Substitutions in a minibinder against bacterial peptide deformylase

The target was bacterial peptide deformylase.

Target sequence: MSDLELLPLNHPMLKVPPNEFDFEKEDAKEFAKLLWNRQKELGGVGLSANQVGRNSKVFTMGVDRGEDYNYQRVLFNPELMSYSEETISLEEGCLSAPGITLMVRRPITCTMSYKNEDNEVVMEEFEGLWARVALHEYDHMLGQNFTMRVSKIKLDRAIKKAKKYHKKLKRAIEMNK

Starting binder: MDQFEKYLVQYLYQFYKKAKKEGKKVTEEDFEREFNKFMKAAGLKGNKKFFKKILKKVKERLE

A model of the two together, with the target as the first chain:
Amino acid sequence: MSDLELLPLNHPMLKVPPNEFDFEKEDAKEFAKLLWNRQKELGGVGLSANQVGRNSKVFTMGVDRGEDYNYQRVLFNPELMSYSEETISLEEGCLSAPGITLMVRRPITCTMSYKNEDNEVVMEEFEGLWARVALHEYDHMLGQNFTMRVSKIKLDRAIKKAKKYHKKLKRAIEMNK
Amino acid sequence: MDQFEKYLVQYLYQFYKKAKKEGKKVTEEDFEREFNKFMKAAGLKGNKKFFKKILKKVKERLE
């Protein structure tokens, strides 16, 4: 099985919409399990399959932090059906762009249609954190990402900060050896 | 910090900044109320230990 290596945002696979997931050719339950476990390993709140080298229109989102502390969704072949007119600007990060954070304006709620791991149609409205995460991951289903939703000036500033952050982190790790 | 903790720290940090711009004082009880509001809205339960961990990180960011 693939080790599901995390890809950088500039990787060609992340710049095109992934193929729809084919329930007749692949085991959706195993796919969902692998992607979810990888999301947890990476410490993310969401993860798209193409971010880990799988050319499939699938993403997971959620958290697993204890007894009463679980939320998990896997969305196969998601479609954005509607979203609120009201928006909010929040800081976002992406596992494929470590150290980069950007203020991104997005709808406060959204409704998606998708297939679950049992190949059943689900129509679900998301709010709050999970609307934000779902819309972020849906960008990946379009071959897009959060850096495309801000000005070049803001993006350049964030990239410079990320380079300084990486240098500081690398130095700190080396000093603790 | 994982991404969930980062979103939560961001939420409380922005809560504080908004309150300060409005000339309001923010107590630890105010932070805890907002923490529990965020957790409830996310469909999750909060606890005091996790709140304290998050609050420590918020205070570090305010420095």

All structures and binding effects described here were computed, not measured.

The first step was Ala42→Phe in the binder's second helix, where the alanine backbone hydrogen-bonded to the target's Trp130. The variant scored below the starting design. The calculation could not place it reliably, so crowding by the large ring is only a guess.

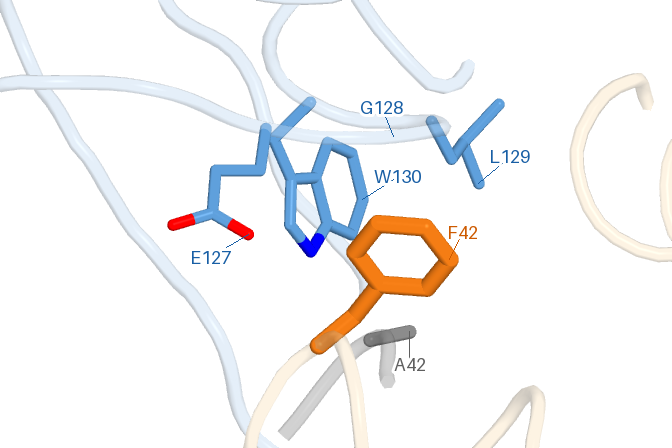
Ala42→Phe near the target's Leu129 and Trp130, with the old side chain gray, the new one orange and target residues blue. The close-ups each come from a single predicted structure, whose polar contacts are dashed; the text counts only contacts that most of the models share.

Gln10→Ser changed a first-helix residue that lay against the target's Glu91 and hydrogen-bonded to its backbone. This substitution was predicted to bind far better and became the best design so far. Serine made its own hydrogen bond to Glu91, while the binder's Tyr7 reached the target's Glu92 and its Gln14 reached Met103. The shorter side chain probably let the helix settle closer.

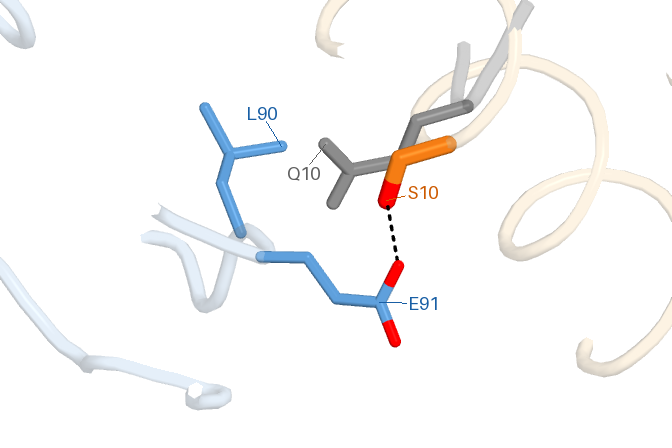
Gln10→Ser beside the target's Leu90 and Glu91.

Next came Phe38→Ile + Lys45→Ser. The phenylalanine had rested on the target's Leu129, and the lysine had grazed Asp68 and Tyr69. The calculation disfavored the pair. Ile38 kept the Leu129 contact and gained a backbone hydrogen bond to Tyr69, but Ser45 had no lasting partner, and the binder's Asp2 and Gln3 lost contacts with the target's Gly43 and Gly44. That loosening may explain the loss, though neither substitution was isolated.

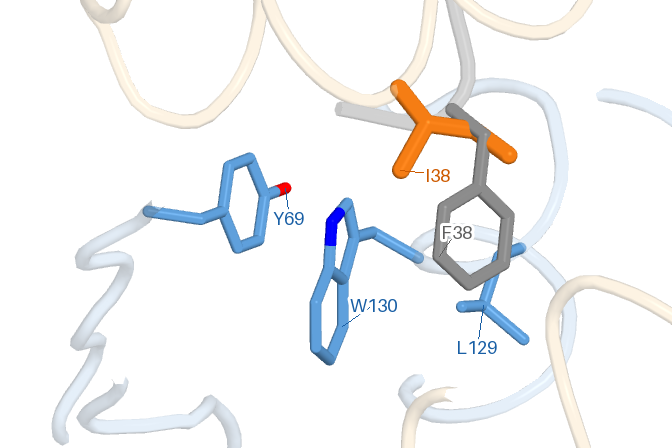
Phe38→Ile near the target's Tyr69, Leu129 and Trp130, with the old binder overlaid on the new pose.

Gln14→Met replaced a side chain touching the target's Met103. It scored level with the best design so far and was not kept. Methionine reached Leu90 as well as Met103, but the added hydrophobic contact brought no evident benefit.

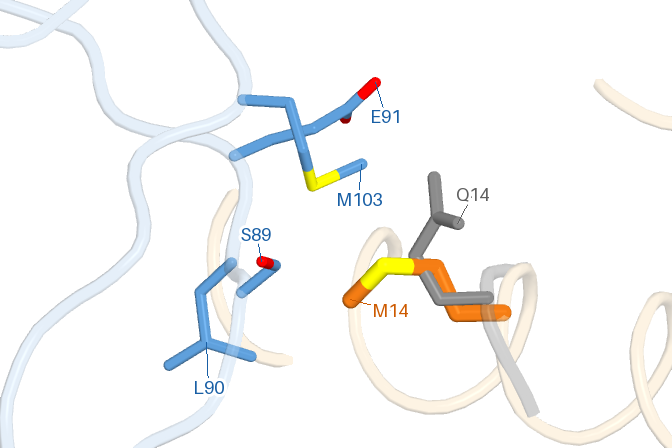
Gln14→Met by the target's Leu90 and Met103.

Ala42→Leu returned to the alanine whose backbone bonded to the target's Trp130. It was expected to reduce affinity. Leucine met Leu129 and Trp130 and made a backbone hydrogen bond to Tyr69, but the binder's Tyr7 lost the target's Glu92 and Arg132, and its Leu44 lost Val63. The branched side chain may have pushed these neighbors away.

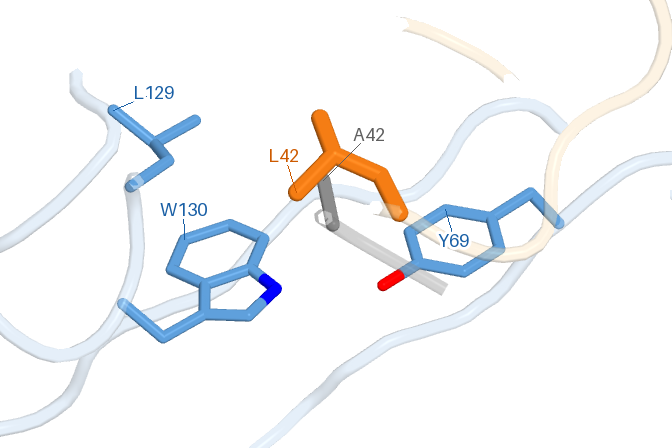
Ala42→Leu among the target's Tyr69, Leu129 and Trp130.

Glu5→Asp shortened a first-helix residue that formed a salt bridge with the target's Arg65. Predicted binding was essentially unchanged, and glutamate stayed. Aspartate made the same bridge, presumably because the flexible arginine could meet either acid.

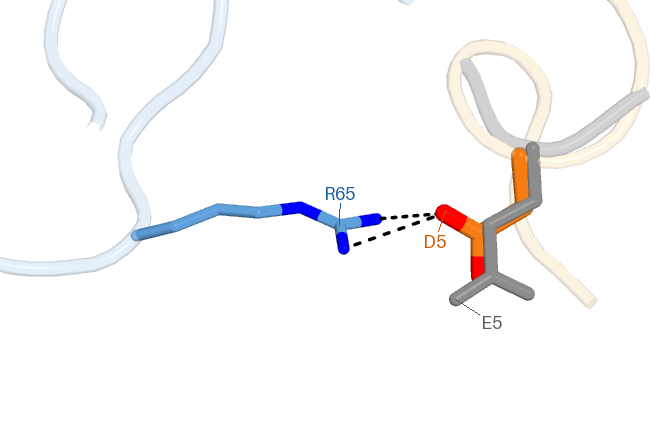
Glu5→Asp facing the target's Arg65.

Glu5→Leu put a hydrophobic residue in place of that same salt-bridging glutamate. The calculation had no clear preference, so the substitution was set aside. Leucine leaned against the target's Arg65, suggesting that nonpolar contact with the arginine's long side chain could stand in for charge pairing.

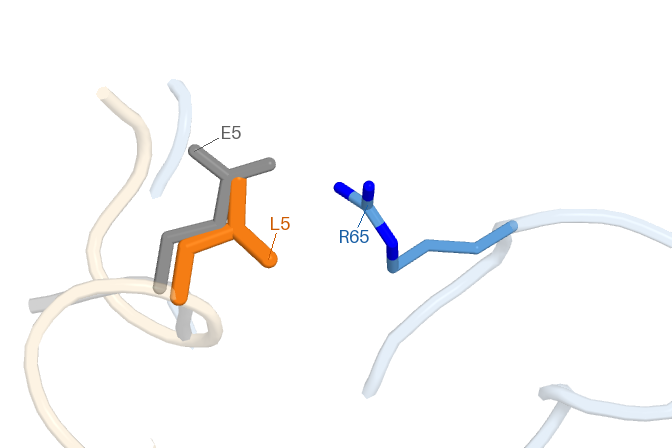
Glu5→Leu next to the target's Arg65.

Ala41→Thr altered a second-helix residue with no persistent partner on the target. It scored above the best design so far and was carried forward. Threonine only brushed the target's Glu127, too little to explain the gain with any confidence.

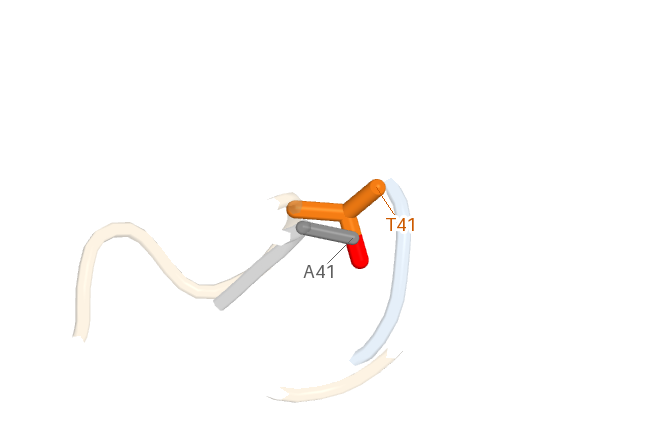
Ala41→Thr, with no target residue near enough to draw.

Asp2→Tyr changed the binder's N-terminal loop, where aspartate touched the target's Gly43 and formed a salt bridge with Arg65. The variant was predicted to bind far worse. The binder repositioned, with Tyr2 bonding backbone to backbone with the target's Gly93 and Met1 doing so with Val45 and Gly46. The binder's Gln3 lost its hold on Gly43, Gly44 and Val45. The new bonds apparently could not replace the original anchoring.

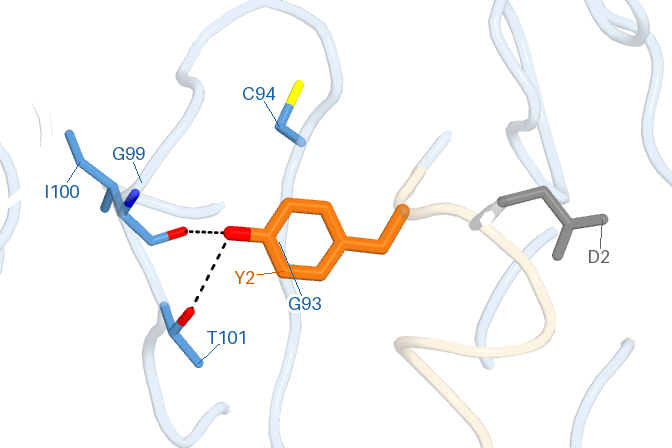
Asp2→Tyr near the target's Gly93, Cys94 and Thr101, with the old binder overlaid on the new pose.

The following step, Asp2→Ser + Thr41→Ala, replaced the same Arg65 partner along with the threonine that skimmed the target's Glu127. It was strongly disfavored by the calculation. Ser2 made only faint contact with Gly43 and Arg65, and Ala41 remained marginally in touch with Glu127. Losing the salt bridge probably mattered, but the pair also undid an earlier gain, so both may have contributed.

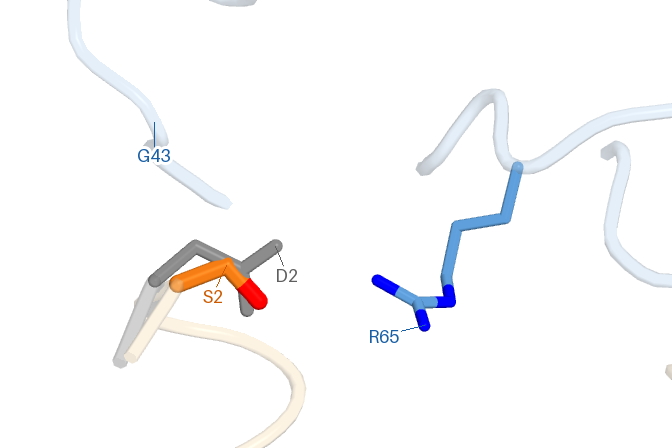
Asp2→Ser near the target's Gly43 and Arg65.

Leu44→Phe + Lys45→Trp placed aromatic rings in the loop after the binder's second helix. Leucine had sat against the target's Val63, Tyr69 and Asn70, while lysine touched Asp68 and shared a backbone hydrogen bond with it. The pair scored below the best design so far. Phe44 additionally reached Tyr71 and Trp130, and Trp45 traded Asp68 for a backbone bond to Tyr69. However, the binder's Phe4 lost the target's Val45 and its Tyr7 lost Glu92, so the combined bulk may have unseated the first helix.

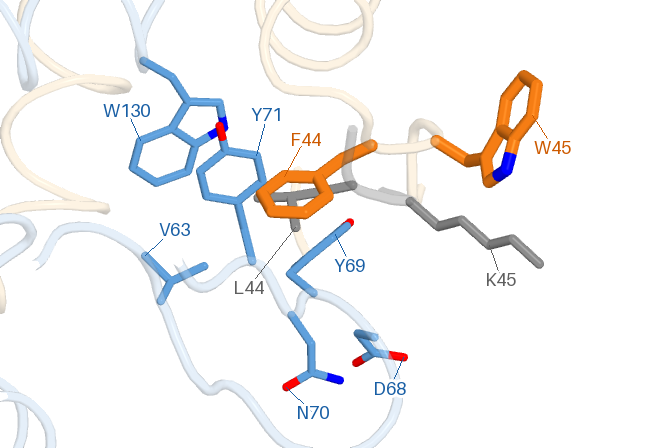
Leu44→Phe + Lys45→Trp near the target's Val63, Asp68, Tyr69 and Trp130.

Ala42→Lys replaced the alanine, by then nestled against the target's Leu129 and Trp130 and still hydrogen-bonded to the latter. No change in affinity was expected, and alanine was retained. Lysine found no stable partner, perhaps because its flexible chain could turn away. The binder's Asp2 and Gln3 lost contacts at the target's Gly43 and Gly44, possibly offset by new ones such as binder Phe4 with Tyr69 and binder Tyr11 with Ile88.

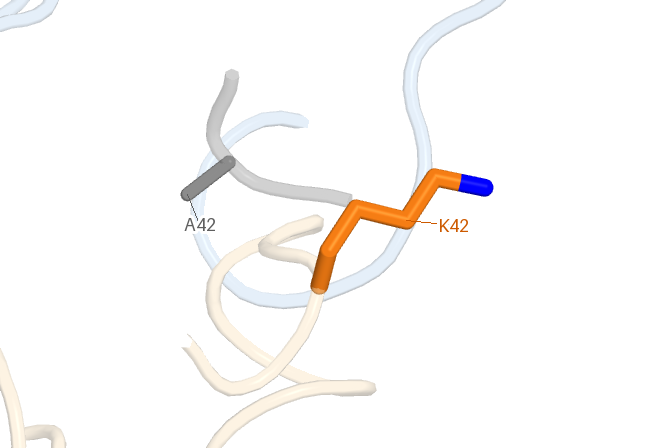
Ala42→Lys, with the old binder overlaid on the new pose and no target residue near enough to draw.

Ala42→Val tested a short, branched side chain at that same site beside the target's Leu129 and Trp130. The prediction was for worse binding. Valine kept only Leu129, and the binder's Tyr7 slipped off the target's Glu92. Taken together, the variants suggested that this position tolerated ringed or branched bulk poorly, whereas a flexible chain could be accommodated.

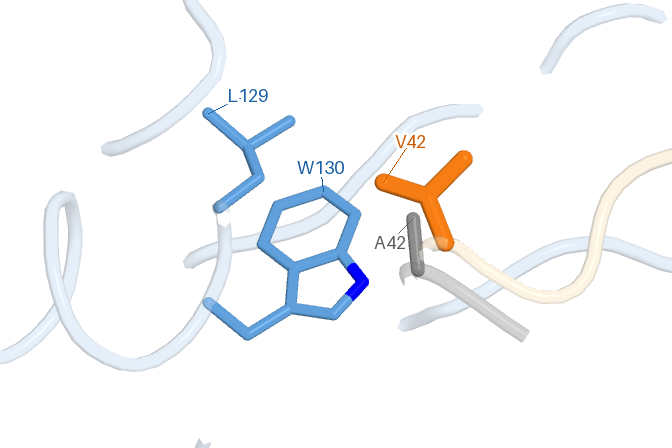
Ala42→Val beside the target's Leu129 and Trp130.

Tyr7→Val replaced a first-helix ring that spanned the target's Val45, Glu92, Leu129 and Arg132. This was expected to reduce affinity. Valine retained just a glancing contact with Leu129 and was probably too short to fill the space between those residues.

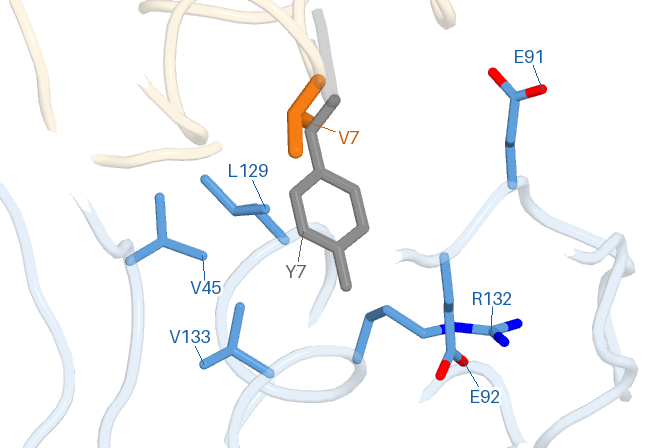
Tyr7→Val among the target's Val45, Glu92, Leu129 and Arg132.

Glu5→Ala trimmed the glutamate that both lay along the target's Arg65 and paired with its charge. The calculation disfavored it. Alanine scarcely reached the arginine. Since aspartate and leucine had been tolerated, the position seemed to need either a salt bridge or substantial nonpolar contact, and alanine offered neither.

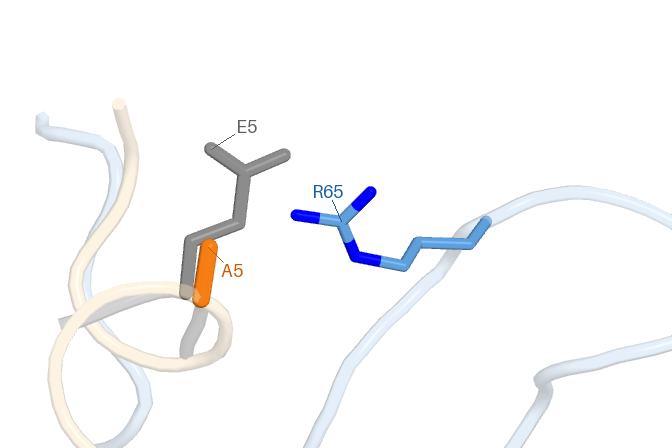
Glu5→Ala opposite the target's Arg65.

In Asp2→Phe + Gln3→Arg, the aspartate had engaged the target's Gly43 and Arg65. The glutamine had hydrogen-bonded to the backbones of Gly43 and Val45 and touched Gly44 and Leu95. The variant scored far below the best design so far. Phe2 moved to the target's Glu92, Gly93 and Thr101 and bonded to the Val45 backbone, the binder's Met1 met Val45 and Gly46, and Arg3 touched only Gly43. The rearrangement resembled that with Tyr2, so an aromatic residue at position 2 may have been enough to cause it.

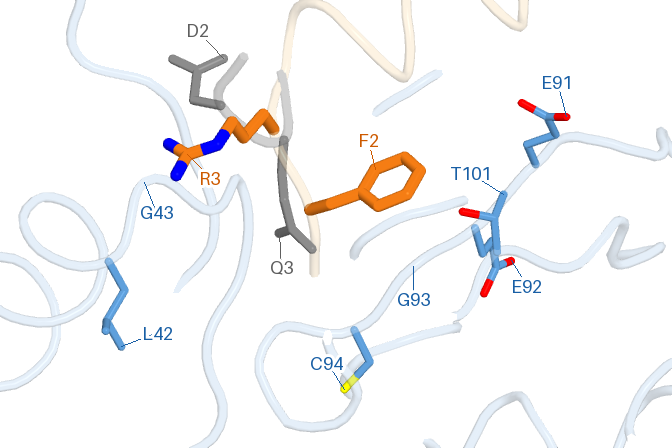
Asp2→Phe + Gln3→Arg near the target's Gly43, Glu92, Gly93 and Thr101.

Gln14→Met + Asn47→Lys combined changes to the glutamine touching the target's Met103 and a loop asparagine hydrogen-bonded to Tyr69. The pair was favored by the calculation and was kept. Met14 contacted Ser89 and Met103, while Lys47 formed a salt bridge with Asp68, lay against Tyr69 and made a backbone hydrogen bond to it. The binder's Tyr11 gained the target's Ile88 and Leu90, its Ser10 bond moved to the Glu91 backbone, and its Asp2 left Gly43. Met14 had been neutral in an earlier background, which hinted at a role for lysine, but Lys47 was never tested alone.

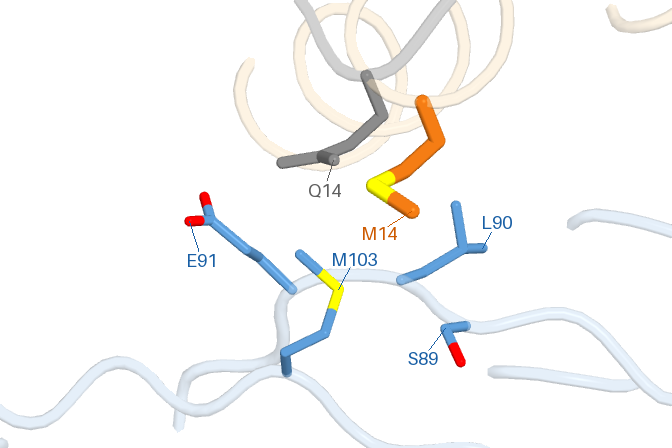
Gln14→Met by the target's Ser89 and Met103.

That design was the best overall, carrying Gln10→Ser + Gln14→Met + Ala41→Thr + Asn47→Lys. It was predicted to bind far better than the start, with a confidently modelled interface.

Final binder: MDQFEKYLVSYLYMFYKKAKKEGKKVTEEDFEREFNKFMKTAGLKGKKKFFKKILKKVKERLE

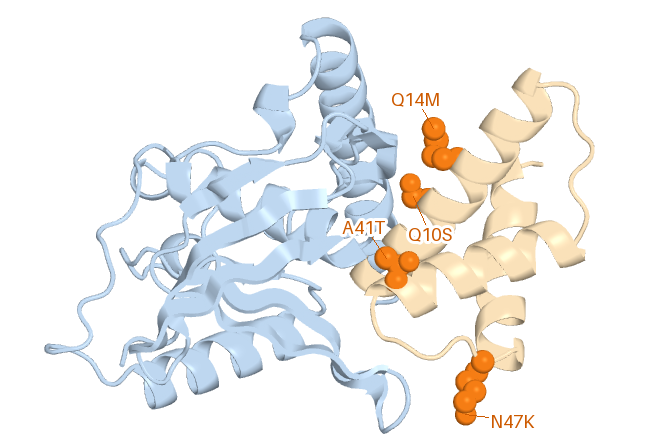
The final complex, with the target pale blue, the binder pale orange and side chains that differ from the start as orange spheres.

For this target, the predictions favored a firmly seated first helix and N-terminus. That meant aspartate at binder position 2 and an acid or leucine at 5, both engaging the target's Arg65. It also meant a large ring at 7 across the target's Val45, Leu129 and Arg132, and a small hydrogen-bonding serine at 10 beside Glu91. The binder's Gln3, bonded to the target backbone, and Phe4, against Val45, Val63 and Leu129, also carried the modelled interface, though neither was varied alone.

Elsewhere, the calculations favored threonine at binder position 41, a compact alanine at 42 by the target's Trp130, and methionine at 14 together with lysine at 47, near the target's Met103 and Asp68 respectively. They argued against aromatics at 2, alanine at 5, valine at 7, ringed or branched residues at 42, and the tested replacements of Lys45 together with Phe38 or Leu44. Extra local contacts were generally not favored when they came at the expense of the first helix's hold.